Minibinder mutations against the iron/manganese transport protein SitA

The starting design was a helical minibinder of 88 residues, modelled with its fourth and fifth helices lying against SitA, the periplasmic binding protein of an iron/manganese transport system in Enterobacterales. All structures and outcomes here are computer predictions, and none was measured.

Target sequence: MPILIKPRLPKPLPPLRKQIAELPENQRWMVTSEGAFSYLARDLGLKELYLWPINADQQGTPQQVRKVVDMVKKNHIPAVFSESTISDKPARQVARETGAHYGGVLYVDSLSTENGPVPTYIDLLKVTTSTLVQGIKAGKREK

Starting design: SSRMRRRFEEILRSAPSSEEAAERVLEAAEAEGMTLDEFLDRMEEVFRRIGEAAIDRLMLGMLRRARRNDEAYWHLAVEMADRLARRR

The predicted pose of the binder on its target:
Amino acid sequence: MPILIKPRLPKPLPPLRKQIAELPENQRWMVTSEGAFSYLARDLGLKELYLWPINADQQGTPQQVRKVVDMVKKNHIPAVFSESTISDKPARQVARETGAHYGGVLYVDSLSTENGPVPTYIDLLKVTTSTLVQGIKAGKREK
Amino acid sequence: SSRMRRRFEEILRSAPSSEEAAERVLEAAEAEGMTLDEFLDRMEEVFRRIGEAAIDRLMLGMLRRARRNDEAYWHLAVEMADRLARRR
């Protein structure tokens, strides 16, 4: 039996998923530039939306941005995010065009500098979840 | 066992990249038939002996592999982060 696949959420995720579940269900979106977060979104209970899939030939095209802008408007999505390893310009453009809050940078496969928000991977999940929750809360209907 | 701890330490010392370290660690754990708990116990020992930097490199490799839709690496990275955070 593989050591690695369980039928249940990995042990540390239930408390983080509970933080997300405090948000109204229609606000539980994870909007990023690259579709590299499918397992995180699934396990935290977030609906996933992204500008381009991983390994895309083109990144940040007007068509990719327009598609996501339309979805953000249609679903009244409160916040969008970028990733530390790629340009934040496409995500900021989506925020500008929709009025959604730009919730900041997600550190999924990189560290910040020592003085930044994610200096080690041991705290990665907690910081990432807090960034998501805070960004979504800031982007609620009061925008 | 101490044999697997030493094997993991050797992999972390010799692997040419974070992703290769992750692949070799997973391969060694699977070949040994380790349970998740046995694996995490050994990684705690590795952390105590060779420090946080080596573990951070391994976790980076696992997270980079996970973004390529390899759920096994996602699960390991999340469980390691939890187990090792409790030791800080």

On binder helix 5, W74 packed against target L13, Y39 and L40 and hydrogen-bonded to D43, while H75, V78, E79 and D82 followed the target's proline-rich N-terminal stretch. On helix 4, M59 and L63 rested on target Y121, and R67 formed salt bridges with target E34 and D109. Each mutant was made from the best design so far, called the reference, and compared with it. Mutations always refer to binder residues.

V78A ranked lower than the starting design. The valine, on helix 5, had packed among target P10, P12, L13 and L125, and the mutant could not be placed on the target with confidence. Alanine is probably too small to fill this nonpolar patch.

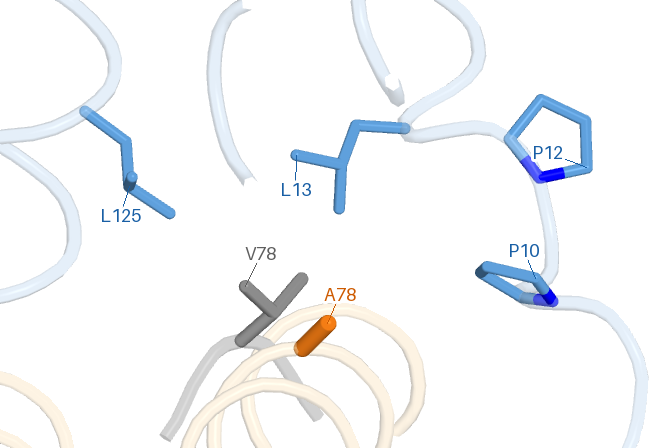
V78A beside target P10, P12, L13 and L125, with the old side chain in gray, the new one in orange and target residues in blue. Throughout, dashed lines are the polar contacts of just the one model drawn; the description keeps to bonds found in a majority of the models.

R68N gave a predicted gain and became the reference. In the loop between helices 4 and 5, the arginine had made no lasting contact. The asparagine hydrogen-bonded to the backbone of target G35, F37 and S38, made a further bond to S38, and packed on A36 and S38. A short amide suits exposed backbone, which may have outweighed the loss of binder N69's bond to target Y39.

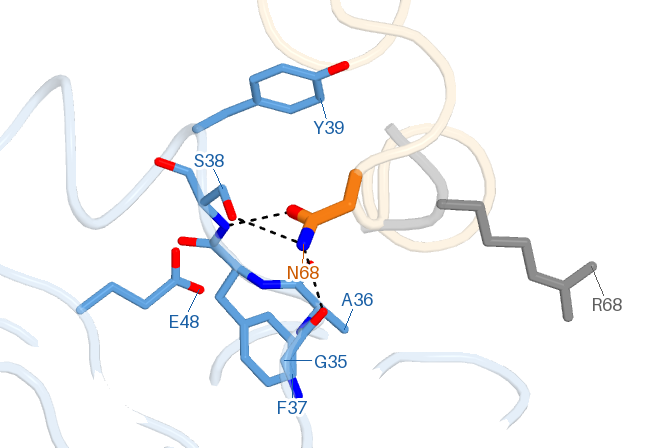
R68N near target G35, A36, F37, S38, Y39 and E48, with the old binder laid onto the new pose.

N68P was strongly disfavored by the calculation. The asparagine's hydrogen bonds disappeared, and the proline only grazed target Y39. Proline cannot donate a hydrogen bond and restricts the backbone, so it may also have bent the loop unfavorably.

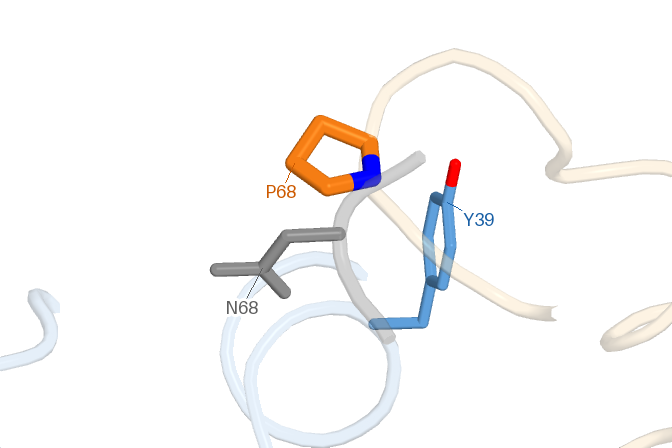
N68P near target Y39, with the old binder laid onto the new pose.

L26E, F39W and R67K together ranked far lower, with no reliable placement on the target. In the reference, L26 on helix 2 had no steady target contact, F39 on helix 3 packed on target I3, and R67 paired with target E34 and D109 while packing on I54. The added charge or bulk might have disturbed the binder's own helix packing, but the mutant did not separate the three mutations.

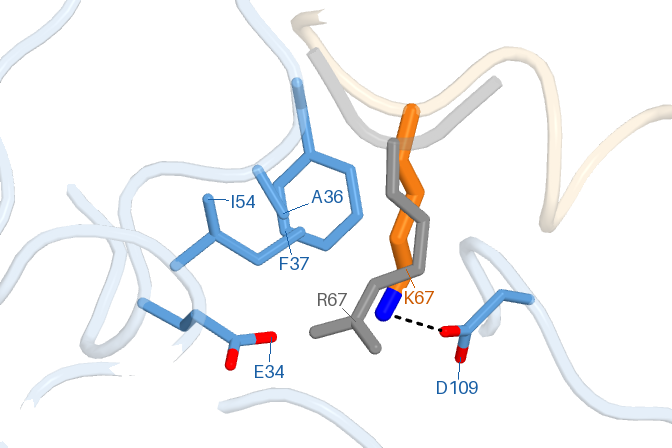
R67K with target E34, A36, F37, I54 and D109.

Combining L36K, M59D and D82Y produced a large predicted loss. L36 on helix 3 had brushed target I3, M59 had packed on target Y121, and D82 on target P12. No trustworthy binding position emerged. An aspartate is a poor replacement for methionine against an aromatic ring, though any of the three mutations could have been responsible.

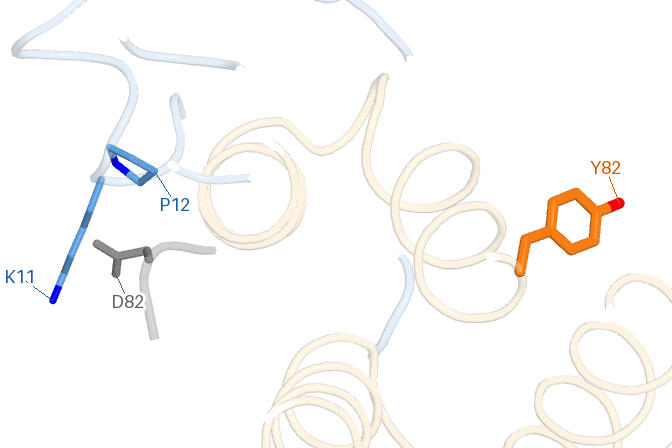
D82Y near target K11 and P12, with the mutant laid onto the earlier design's pose.

With H75F the modelled interaction got stronger, and this mutant became the reference. The histidine had only skimmed target I5, K6 and R8, whereas phenylalanine packed against all of them and P10. A larger, nonpolar ring plausibly fits better against proline and the aliphatic parts of lysine and arginine. Elsewhere, binder L36 reached target K6, binder D56 packed on target V118, and binder N69 recovered its bond to target Y39, although N68 gave up part of its network.

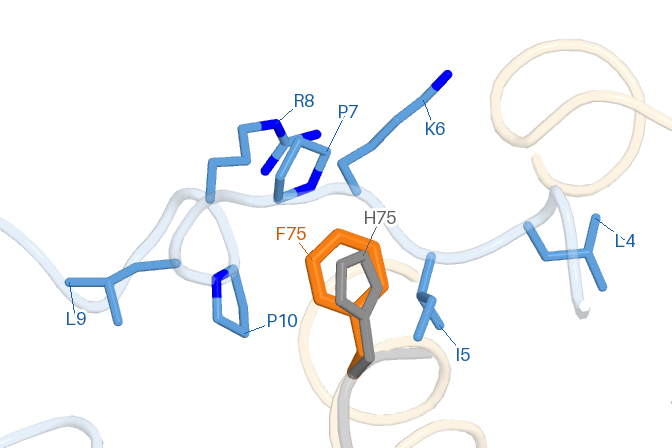
H75F alongside target residues L4 through P10.

R67I ranked much lower. At the end of helix 4, isoleucine kept the arginine's packing on target A36 and I54 but could not form its salt bridge with E34. Binder L36 and F75 also lost touch with target K6. With target E34 and D109 both nearby, the site appeared to need a positive charge as well as nonpolar packing.

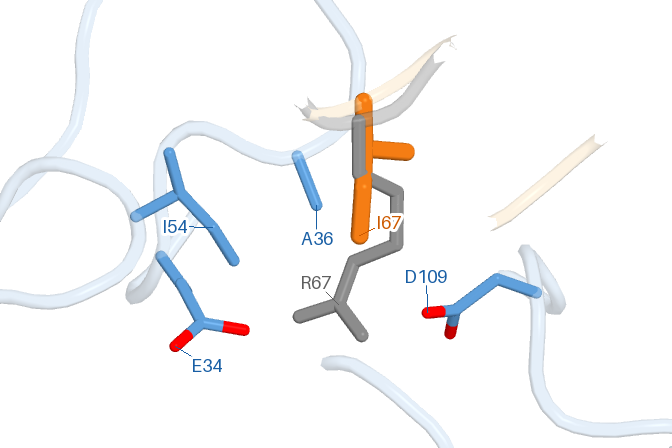
R67I with target E34, A36, I54 and D109.

The calculation heavily disfavored N69Y. This loop asparagine had made a backbone hydrogen bond to target Y39, and the mutant's position on the target was uncertain. A backbone bond could in principle survive the substitution, so the contacts alone did not explain the result. Tyrosine may have been too bulky or unsuited to the loop's shape.

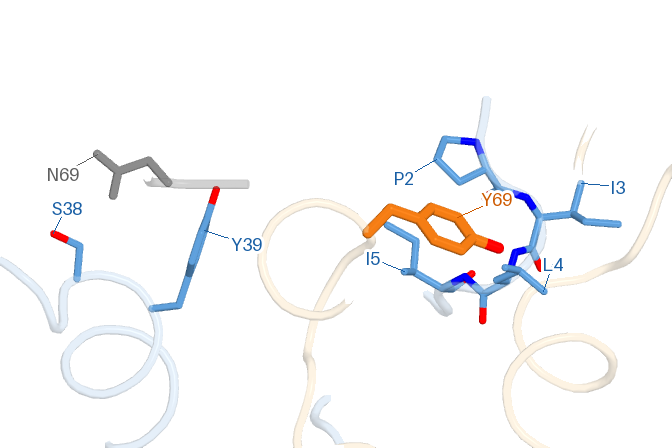
N69Y near target P2, I3, L4, I5, S38 and Y39, with the mutant laid onto the earlier design's pose.

F75L brought a large predicted loss. Leucine still packed on target R8 and P10, but it exchanged I5 and K6 for L4, and the binder shifted. Binder D56 lost its packing on target P117 and its hydrogen bond to the V118 backbone. Nonpolar character alone seemed insufficient at position 75, where the broad, flat ring may have helped hold the whole binder in place.

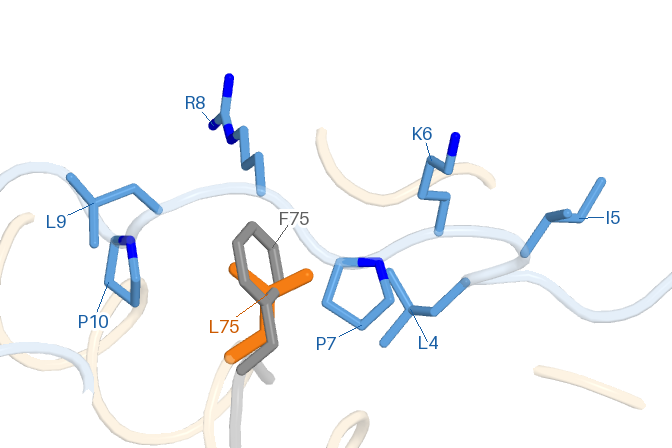
F75L alongside target residues L4 through P10.

W74M made the modelled interaction far weaker. Tryptophan had both packed on target L13, Y39 and L40 and hydrogen-bonded to D43, and without it no dependable pose was found. Methionine has neither the wide ring nor its NH donor, and either could have mattered.

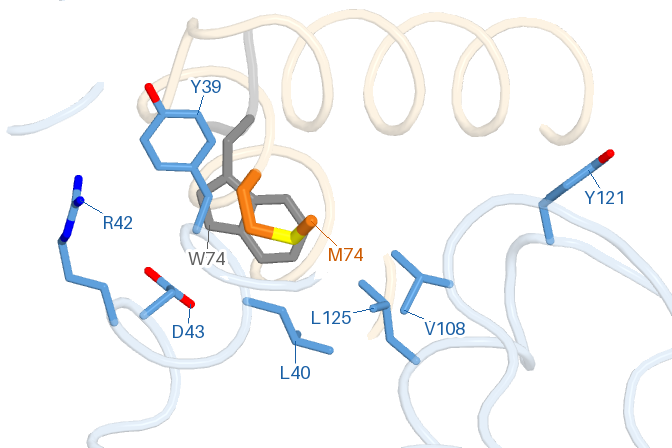
W74M among target Y39, L40, R42, D43, V108, Y121 and L125.

F75Q also fell far down the ranking. Glutamine made a hydrogen bond to the backbone of target K6 but gave up the ring's packing on I5, K6, R8 and P10. As with leucine, binder D56 lost its hold on target P117 and the V118 backbone. The new polar bond apparently could not replace the packing, and phenylalanine remained ahead of histidine, leucine and glutamine here.

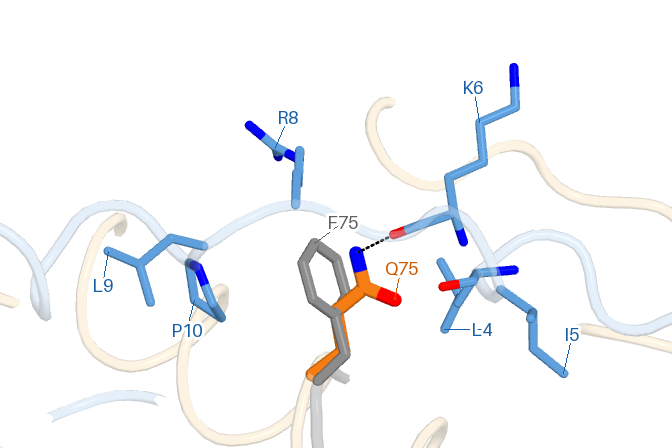
F75Q with target L4, I5, K6, R8, L9 and P10.

L60M, L63I and R67K, all on helix 4, were favored as a set and became the reference. Position 60 kept target L111 and traded S112 and E114 for P117. Position 63 kept target Y121 and moved from L111 to P117. Lysine at 67 retained the packing on target A36 and I54, with its salt bridge going to D109 instead of E34. Binder M59 also moved from target Y121 to P117.

Gathering nonpolar side chains around target P117 while keeping a charge at 67 may explain the predicted gain, but no single mutation could be credited. R67K had also been in the mutant with L26E and F39W, so lysine was evidently tolerable in at least one setting.

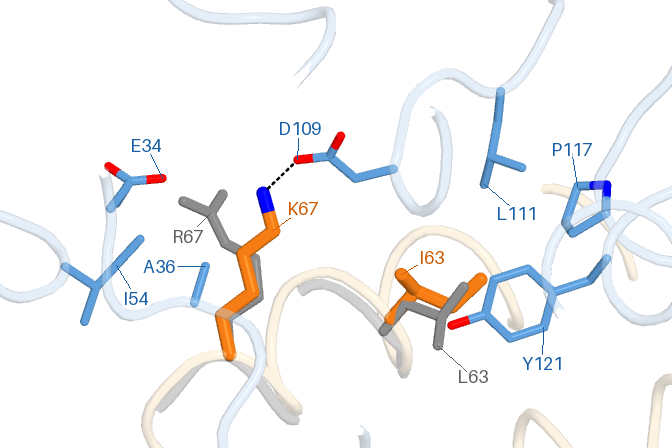
R67K and L63I with target E34, A36, I54, D109, L111, P117 and Y121.

I63M, L76P and E79S together were sharply disfavored, and the binder shifted on the target. Methionine at 63 kept target Y121 but lost P117. Proline at 76 scarcely reached target L4, where leucine had packed. Serine at 79 lost the glutamate's salt bridge to target R8, its packing on P10 and its bond to the K11 backbone. A proline inside helix 5 could well have distorted it, but the individual effects were not resolved.

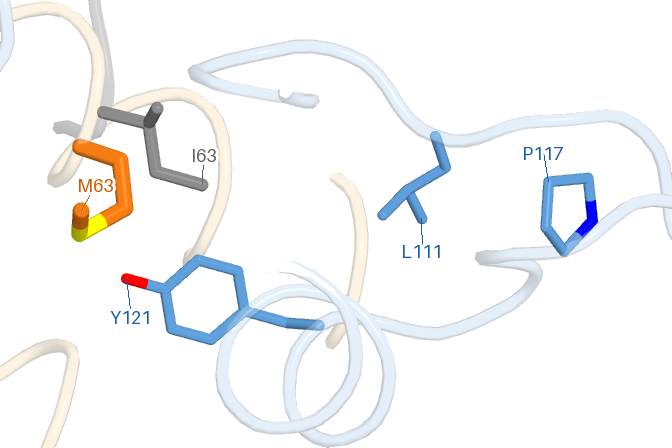
I63M with target L111, P117 and Y121.

D70E ranked below the reference. Both acidic side chains, in the loop before helix 5, made only glancing contact with target Y39, so the local contacts offered no explanation. The effect may have been indirect, since binder I55 lost target V118 and binder I63 lost target P117.

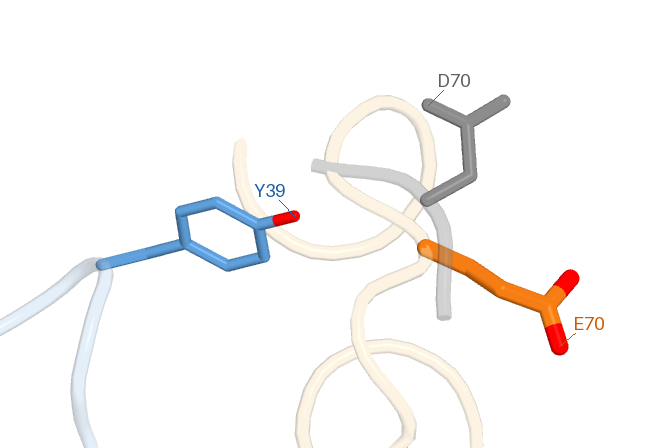
D70E near target Y39.

For L36I the modelled interaction got weaker. Leucine on helix 3 had packed on target K6, while isoleucine lay against I3, L4 and I5, and binder N68 regained some earlier contacts. However, binder D56 lost its packing on target G116, and binder M59 lost target P117 and V118. The contacts gained near the target's N-terminus may have come at the expense of helix 4.

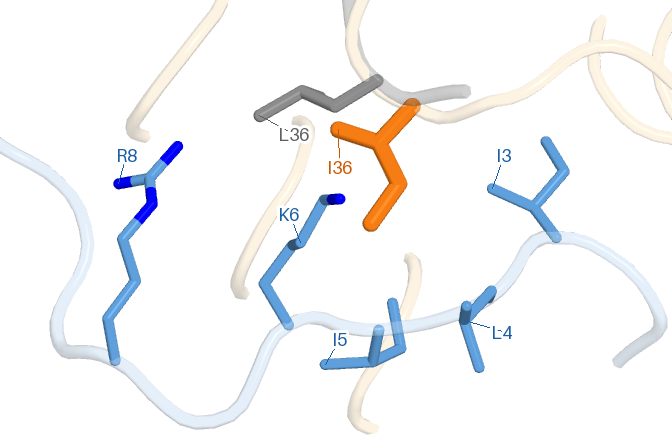
L36I with target I3, L4, I5, K6 and R8.

D56P resulted in a predicted loss. The aspartate on helix 4 had packed on target G116, P117 and V118 and hydrogen-bonded to the V118 backbone, whereas proline only brushed L111. Binder M59 and M60 also came away from target P117. Losing the hydrogen bond and placing proline in a helix could each have loosened this side of the interface.

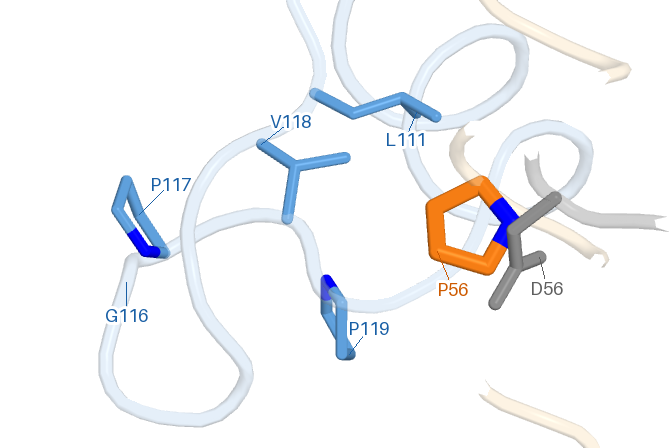
D56P with target L111, G116, P117, V118 and P119.

A85W was disfavored by the calculation. Near the end of helix 5, alanine had lightly touched target V118, and tryptophan packed on T120 instead. Binder I55 lost target V118, and binder D56 lost target G116 and P117, suggesting that the bulky ring pushed this loop away from helix 4.

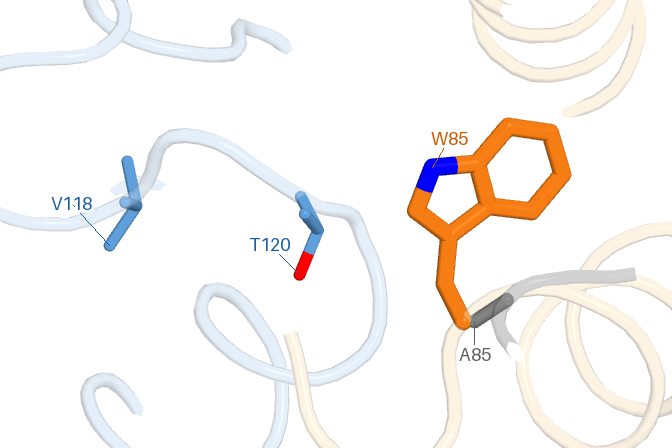
A85W with target V118 and T120.

The best design overall carried L60M, L63I, R67K, R68N and H75F. It ranked far higher than the starting design, and its interface was predicted with confidence.

Final design: SSRMRRRFEEILRSAPSSEEAAERVLEAAEAEGMTLDEFLDRMEEVFRRIGEAAIDRLMMGMIRRAKNNDEAYWFLAVEMADRLARRR

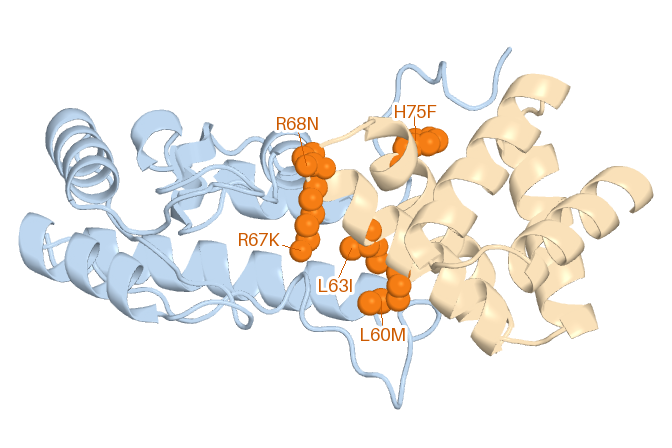
The final complex, with the target in pale blue, the binder in pale orange and side chains that differ from the start as orange spheres.

The predictions favored an interface built on binder helix 5. It called for tryptophan at 74 to cover target L13, Y39 and L40 and bond to D43, phenylalanine at 75 against target K6 and P10, and valine rather than alanine at 78 against target P10, P12 and L125. Binder E71 and E79 paired with target R42 and R8, though neither was tested alone.

On helix 4, the predictions favored aspartate at 56 for the target V118 backbone, nonpolar residues at 59, 60 and 63 around target P117, and a positive charge at 67 near target E34 and D109. In the following loop they preferred asparagine at 68 and 69 and aspartate at 70, although N68's early hydrogen bonds did not persist in the final model. They argued against shrinking the side chains at 74, 75 or 78, adding bulk at 69 or 85, and placing proline at 56 or 68. Mutants that made new contacts while loosening the hold on target G116 to V118 repeatedly ranked lower.